Mutating a minibinder against a molybdopterin synthase sulfur carrier subunit

The target is the molybdopterin synthase sulfur carrier subunit from Actinomycetes.

Target sequence: MTNDVYSPEPGASRAPSGDEGGTGLVVRVRYFAGARAAAGTAEESVQLPVGSTVHDAVAAMRARHGEGLSRVLAASSFLVDGVAVRDRSVVLSDGSGLDVLPPFAGG

Starting binder sequence: SAEAELRALQNDIVEFYERSLKAGVPLAAAQKKVANMIRISERLFPKEYRKLKKKFLERLEAVKKRVLQ

Co-folded model of the target and the binder:
Amino acid sequence: MTNDVYSPEPGASRAPSGDEGGTGLVVRVRYFAGARAAAGTAEESVQLPVGSTVHDAVAAMRARHGEGLSRVLAASSFLVDGVAVRDRSVVLSDGSGLDVLPPFAGG
Amino acid sequence: SAEAELRALQNDIVEFYERSLKAGVPLAAAQKKVANMIRISERLFPKEYRKLKKKFLERLEAVKKRVLQ
């Protein structure tokens, strides 16, 4: 009587592409202007643990894309659900939108 | 150039606005997000924004009329 909604920790998290009970959150990232060019895409989804912050999302984006985007992100402005973020410790929610607006190419 | 960067940003903002409205995001919510992006773009590129803002705002209005007719 054990094969229902939840997966105990003996975790078989071998295929993380699916939704397996909602233990994380999905952030919808959108890149504008030079950030779009550096990321090579206009948008992507980033999966993060519950409790993750903007800082954590940025770290994940840097790890996924490498140094070109990392440099742009260091100078970028961020909006969370349309609200400008001054403090990257802001906690994200499942389905949060994260908009990346860089100041200049190379800046 | 700074002007070219702002044009690219404005193009992406217009695209975002249109896709949001077509996806059924309420007008007020889409406009609030776009207004915040505009505020940032003006802060980053003040001279260029002053030059380009009339056409940019006209583009945004045209999207609203086209999508919400």

All structures and binding outcomes described here are computational predictions, and none comes from an assay.

The first step applies A2L, F16Y and L44E to the starting binder, which serves as the baseline. Its Ala2 has no lasting contact, while Phe16 rests on the target's Arg30 and Phe32, and Leu44 on the target's Pro103. The prediction is reduced binding. No reliable pose emerges, but an added hydroxyl and a new charge may suit these nonpolar contacts poorly.

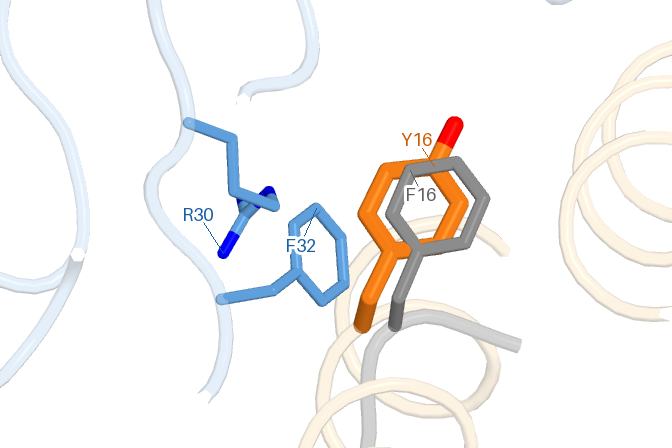
F16Y beside the target's Arg30 and Phe32, with the old side chain gray, the new one orange and target residues blue. The close-ups each come from a single predicted structure, whose polar contacts are dashed; a bond that most other predictions lack is treated as absent in the text.

The second step combines A2L, D12N and L44Y. Besides the free Ala2 and the leucine on target Pro103, it replaces Asp12, which touches the target's Phe32, hydrogen-bonds to its Ala33 backbone and forms a salt bridge with its Arg36. This binder is predicted to stick far less well than the baseline. Its placement is uncertain, though neutral asparagine cannot preserve the salt bridge, a plausible cost.

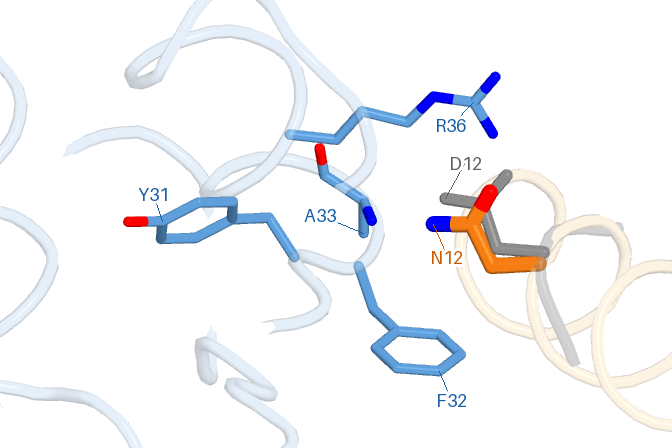
D12N overlaid on the baseline pose, near target Phe32, Ala33 and Arg36.

Next come A8E, L9R and N36Q. The binder's Ala8 lies against target Ala33, its Leu9 against Phe32 and Ala33, and its Asn36 hydrogen-bonds to the backbone of target Gly82. The set seems to diminish modelled affinity sharply. The complex is not confidently placed; long charged side chains probably fit badly against this hydrophobic patch.

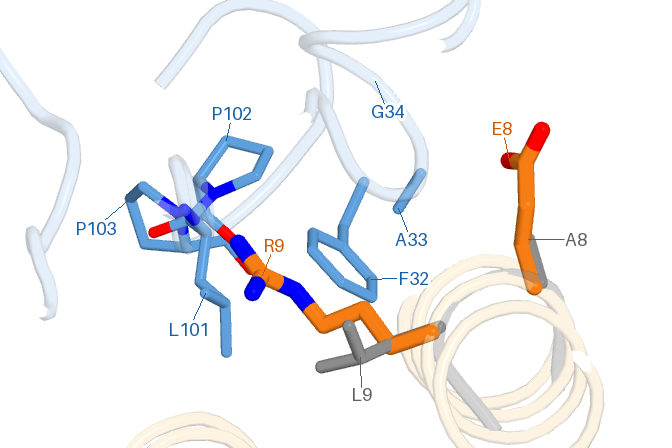
L9R and A8E overlaid on the baseline pose, around target Phe32, Ala33 and Leu101.

I13V and F45W follow. Ile13, in the binder's first helix, contacts target Phe32, and Phe45, in a loop, only grazes target Pro103. Together the mutations impair predicted binding. No dependable pose is available to explain this, although the shorter valine may cover the aromatic ring less fully.

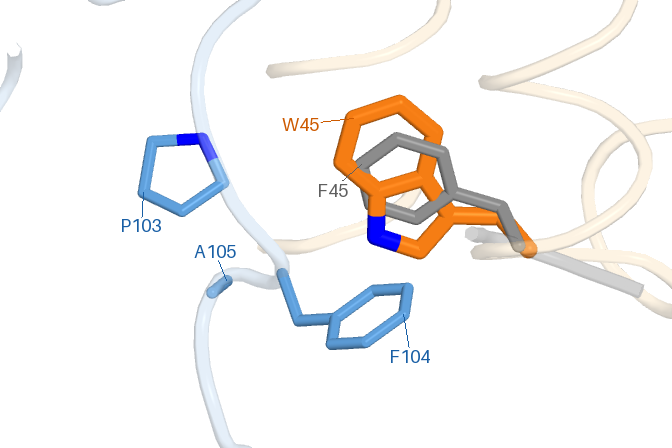
F45W beside target Pro103, Phe104 and Ala105.

The fifth step introduces A2L, N36R and I40K. Ala2 is off the interface, while on the binder's second helix Asn36 meets target Gly82 and Ile40 covers target Ser77, Leu79 and Leu101. The prediction is a large loss of binding. The binder finds no clear position, perhaps because a lysine charge is costly to bury against leucines.

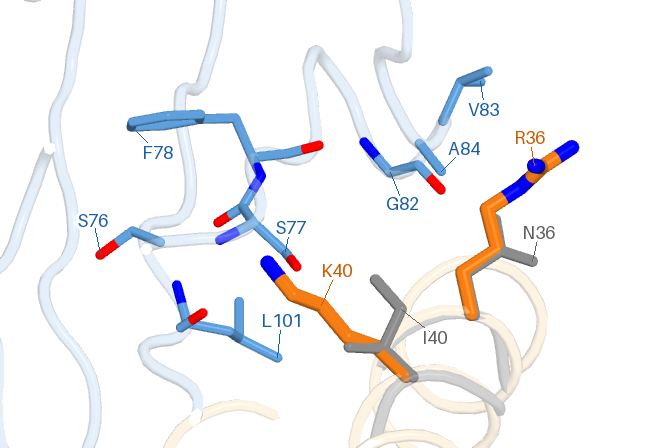
I40K and N36R overlaid on the baseline pose, near target Ser77, Gly82 and Leu101.

A2S, A8P and M37Q alter the free Ala2, the Ala8 that touches target Ala33, and Met37, which nestles among the target's Phe32, Leu79, Asp99 and Leu101. The resulting binder is expected to hold far more weakly than the baseline. With the pose unresolved, two explanations remain plausible: proline disrupts the first helix, or glutamine is too polar for the methionine's site.

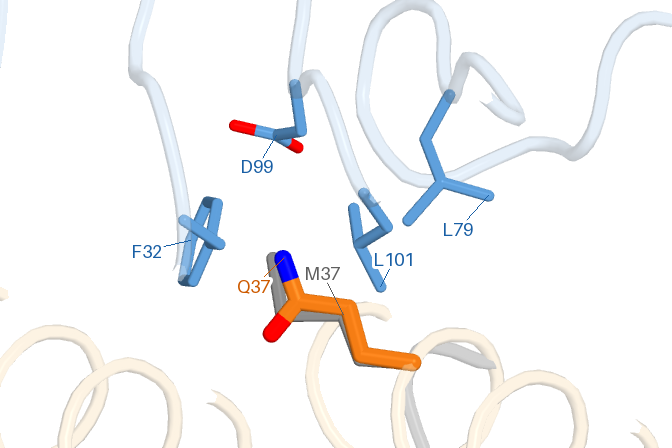
M37Q overlaid on the baseline pose, among target Phe32, Leu79, Asp99 and Leu101.

The seventh step pairs A8K with E15I. The binder's Ala8 adjoins target Ala33, and its Glu15 forms a salt bridge with target Arg36. Computed affinity falls steeply. No trustworthy pose results, but removing an acid and adding a base plausibly makes this helix less attractive to the arginine.

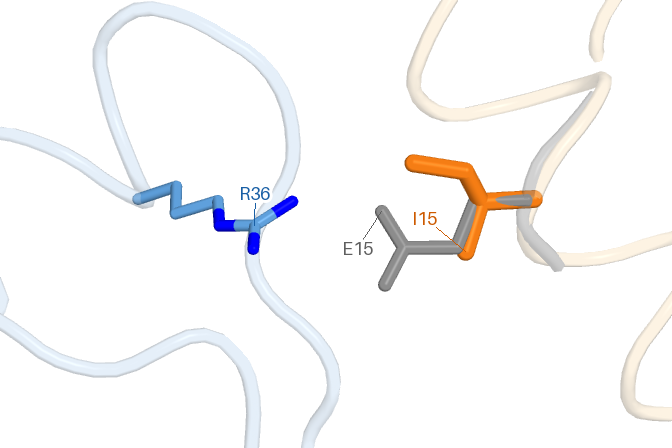
E15I overlaid on the baseline pose, beside target Arg36.

F16I and L44K replace the binder's phenylalanine on target Arg30 and Phe32 and its leucine on target Pro103. The pair impairs binding in the model. Ile16 keeps the same partners, and Lys44 lies on target Phe104. The binder's Lys33 trades contact with target Asp81 for a salt bridge to Asp99, while its Glu15 loses target Arg36. That loss, or the smaller surface of isoleucine, may account for the decline.

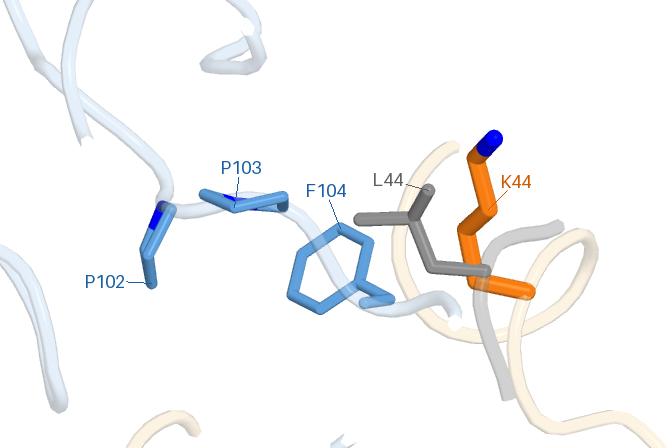
L44K beside target Pro102, Pro103 and Phe104.

The ninth step makes R19E and L44I. The binder's Arg19 pairs with target Glu43 but sits near the like charge of target Arg30, and Leu44 touches target Pro103. The prediction is enhanced binding, and this variant becomes the baseline. Glu19 now forms a salt bridge with target Arg30, and Ile44 rests on target Phe104. Turning a repulsion into an attraction is a likely contributor, although the two mutations are not tested apart.

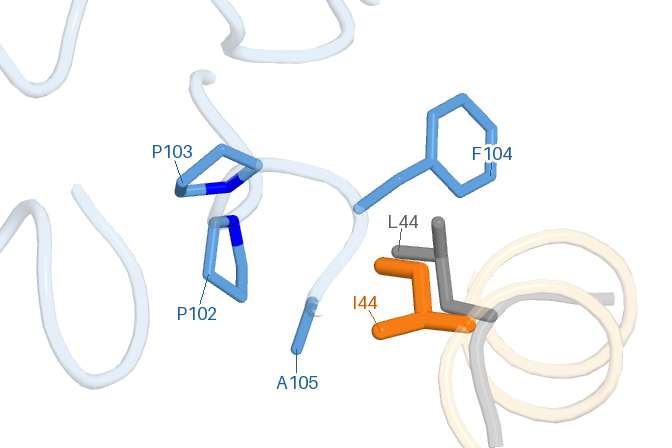
L44I beside target Pro102, Pro103, Phe104 and Ala105.

D12Q, E15T and N36I come next. The binder's Asp12 and Glu15 both pair with target Arg36, Asp12 also engages target Phe32 and Ala33, and Asn36 bonds to the target's Gly82 backbone. This binder is predicted to stick far worse than the baseline. Its pose is uncertain, and stripping both acidic partners from the arginine is the most apparent explanation.

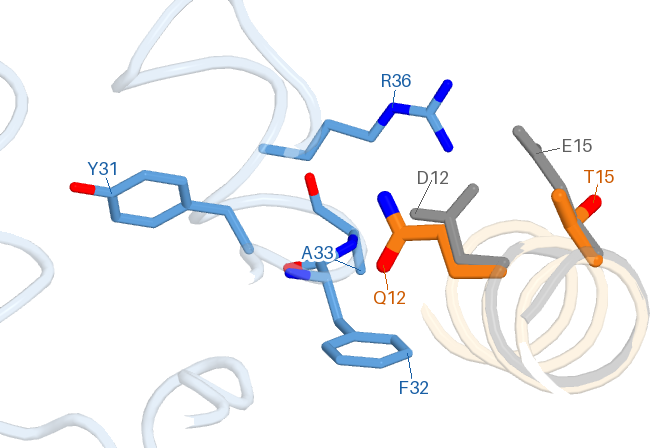
D12Q and E15T overlaid on the baseline pose, near target Phe32, Ala33 and Arg36.

The eleventh step applies I44L and F45H, where the binder's Ile44 lies on target Phe104 and its Phe45 just brushes target Ala105. Modelled affinity rises greatly, and both mutations enter the baseline. The restored Leu44 meets target Pro102, Ile40 gains target Phe104, and His45 has no lasting contact. The second helix may sit better against this target loop, but the contacts hardly explain so large a gain, especially as Glu19 now nears the like charge of target Glu43.

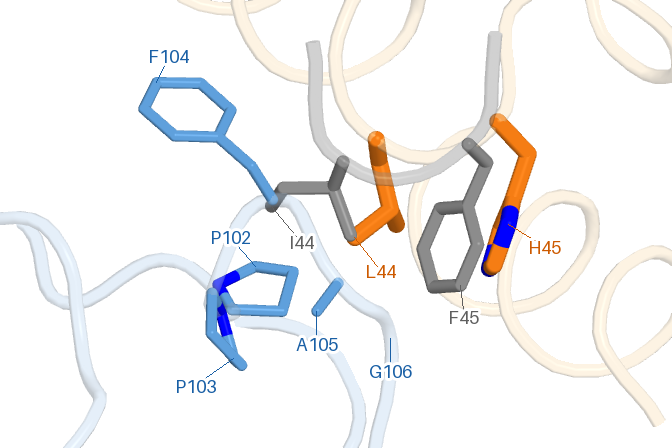
I44L and F45H beside the target segment from Pro102 to Gly106.

E5S, F16Y and E19K alter the binder's Glu5, which now has no steady partner, its Phe16 on target Arg30 and Phe32, and its Glu19, paired with that same arginine. They severely impair predicted binding. Tyr16 retains its neighbours, and Ser5 and His45 reach target Phe104, while Leu9 loses target Pro102 and Ile40 loses Phe104. Lys19 faces target Arg30 with a like charge, which probably contributes to the loss.

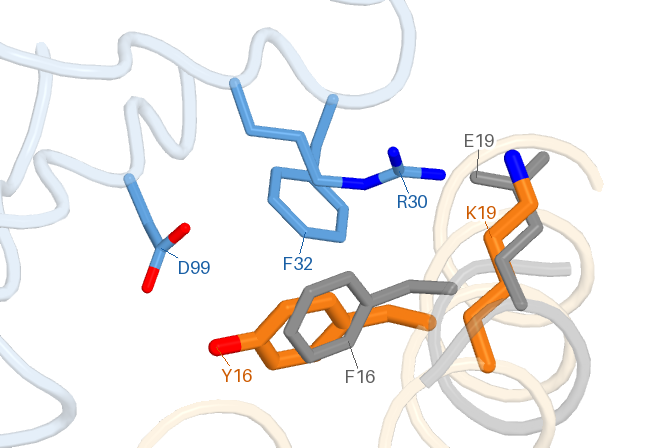
F16Y and E19K near target Arg30, Phe32 and Asp99.

The thirteenth step combines E15N, N36G and R43K. On the binder, Glu15 pairs with target Arg36, Asn36 contacts target Leu79 and the Gly82 backbone, and Arg43 lies on target Phe104. The prediction is much weaker binding. Lys43 keeps Phe104 and adds a backbone hydrogen bond to target Ala105, but Asn15 has no stable partner and Gly36 scarcely reaches the target. The missing salt bridge and packing likely outweigh the new bond, and glycine may also loosen the helix.

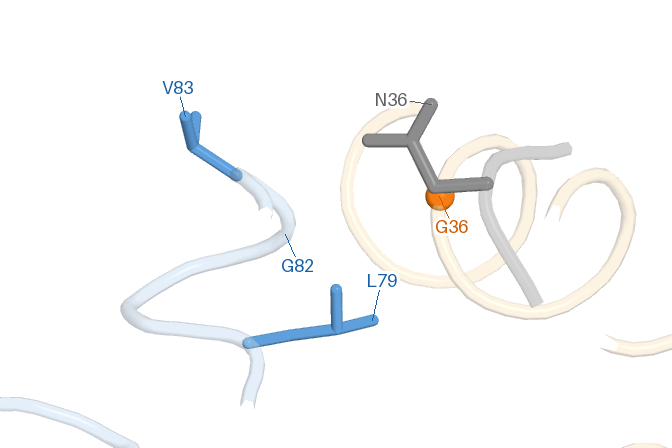
N36G beside target Leu79, Gly82 and Val83.

L9V and M37Y change the binder's leucine against target Phe32, Ala33 and Pro102, and its methionine among target Phe32, Leu79, Asp99 and Leu101. The variant is expected to bind far less tightly than the baseline. Val9 makes only glancing contacts, while Tyr37 hydrogen-bonds to target Asp99 but loses Leu101. The binder shifts, parting its Phe16 from target Phe32 and its Ile40 from target Phe104. Valine may be too short here, or tyrosine too bulky.

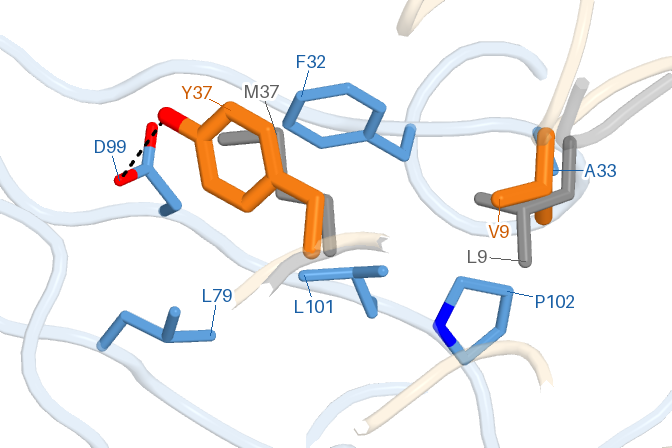
M37Y and L9V among target Phe32, Ala33, Leu79, Asp99 and Leu101.

The fifteenth step introduces E19R, S20D and N36V. The binder's Glu19 lies between target Arg30 and Glu43, Ser20 has no regular contact, and Asn36 engages target Leu79 and Gly82. Computed affinity improves, and all three mutations are carried forward. Asp20 takes over the salt bridge to target Arg30, and Arg19 pairs with target Glu43, despite nearing target Arg36. Val36 rests on target Leu79 without the former hydrogen bond. Giving both Arg30 and Glu43 an opposite charge probably helps, and valine suits a leucine neighbour.

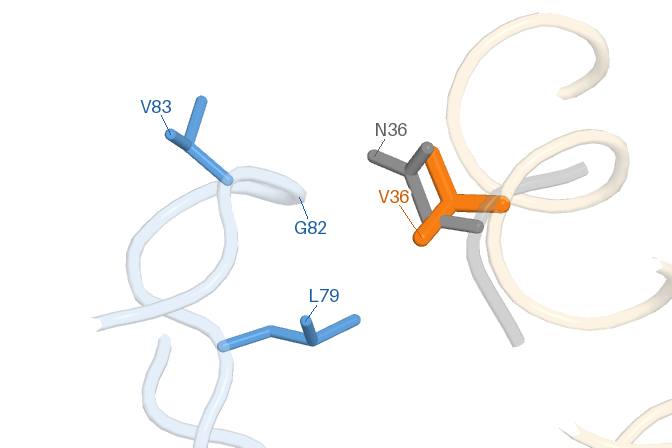
N36V beside target Leu79, Gly82 and Val83.

D12A and I13R follow. Both original binder residues touch target Phe32, and Asp12 also bonds to the target's Ala33 backbone and Arg36. The pair greatly impairs modelled binding. No reliable pose remains, presumably because alanine cannot make those polar bonds or because arginine brings charge onto the aromatic patch.

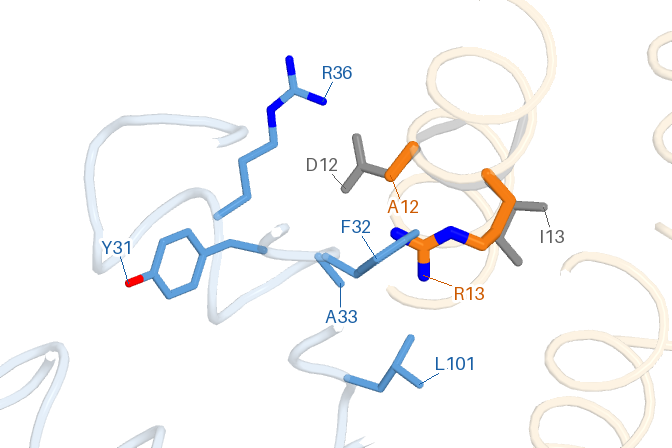
D12A and I13R overlaid on the baseline pose, near target Phe32, Ala33, Arg36 and Leu101.

D12L, F16Y and L44K again replace the binder's Asp12 at target Phe32, Ala33 and Arg36, along with Phe16, now spanning target Arg30, Phe32, Ala42 and Glu43, and Leu44 on target Pro102. The prediction is a steep drop in binding. The placement is unresolved, but leucine, like every other replacement for Asp12, lacks the charge to pair with the arginine.

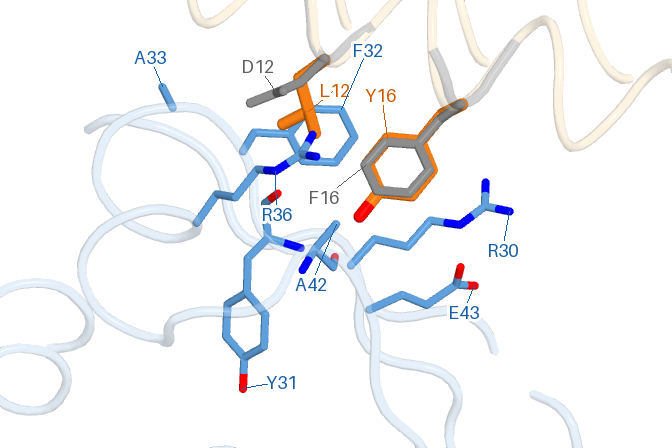
F16Y and D12L overlaid on the baseline pose, near target Arg30, Phe32, Arg36 and Glu43.

The eighteenth step makes E15D and F16L, altering the binder's salt bridge from Glu15 to target Arg36 and the broad footprint of its Phe16. This binder is predicted to stick far less well than the baseline. Asp15 keeps the charge but has no steady contact, and Leu16 retains target Arg30 and Phe32 while losing Ala42 and Glu43. Although Leu9 regains target Pro102, both new side chains appear too short.

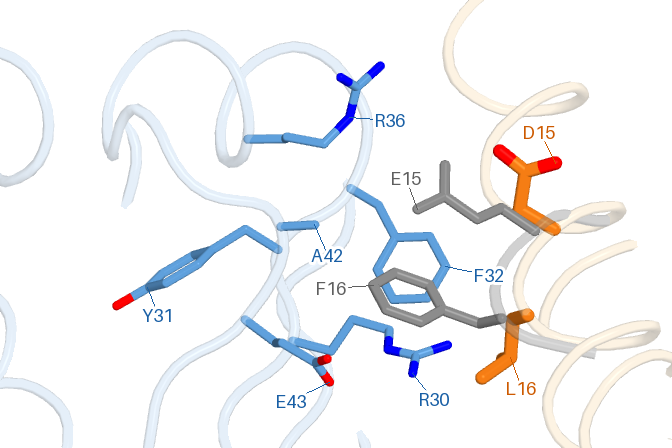
F16L and E15D near target Arg30, Phe32, Arg36, Ala42 and Glu43.

The best design overall is that of the fifteenth step. It has a confidently modelled interface and far better predicted binding than the start, from which it differs by S20D, N36V and F45H, since positions 19 and 44 have returned to their original residues.

Final binder sequence: SAEAELRALQNDIVEFYERDLKAGVPLAAAQKKVAVMIRISERLHPKEYRKLKKKFLERLEAVKKRVLQ

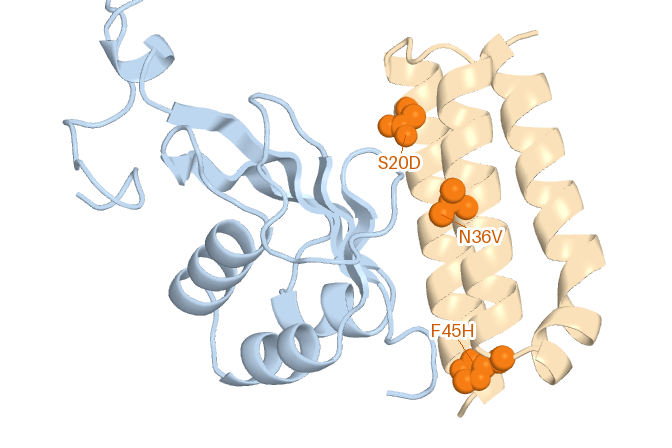
The final complex, with the target pale blue, the binder pale orange and side chains that differ from the start as orange spheres.

Because every step changes several residues, the preferences of individual positions are inferences. The predictions favor a hydrophobic core around the target's Phe32, Leu79 and Leu101, supplied by the binder's Leu9, Ile13, Phe16, Met37 and Ile40. A small Ala8 suits target Ala33, Val36 fits against target Leu79, and Leu44 covers target Pro102. Histidine at binder position 45 accompanies the largest gain, though without a steady contact.

Around this core, the predictions favor matched charges: the binder's Asp12 and the longer Glu15 for target Arg36, Asp20 for target Arg30, Arg19 for target Glu43, and Lys33 for target Asp99. They disfavor removing either acid from target Arg36, leaving target Arg30 facing bases without an acidic partner, putting charged or polar groups into the core, shrinking or enlarging its side chains, and placing proline or glycine in the binding helices.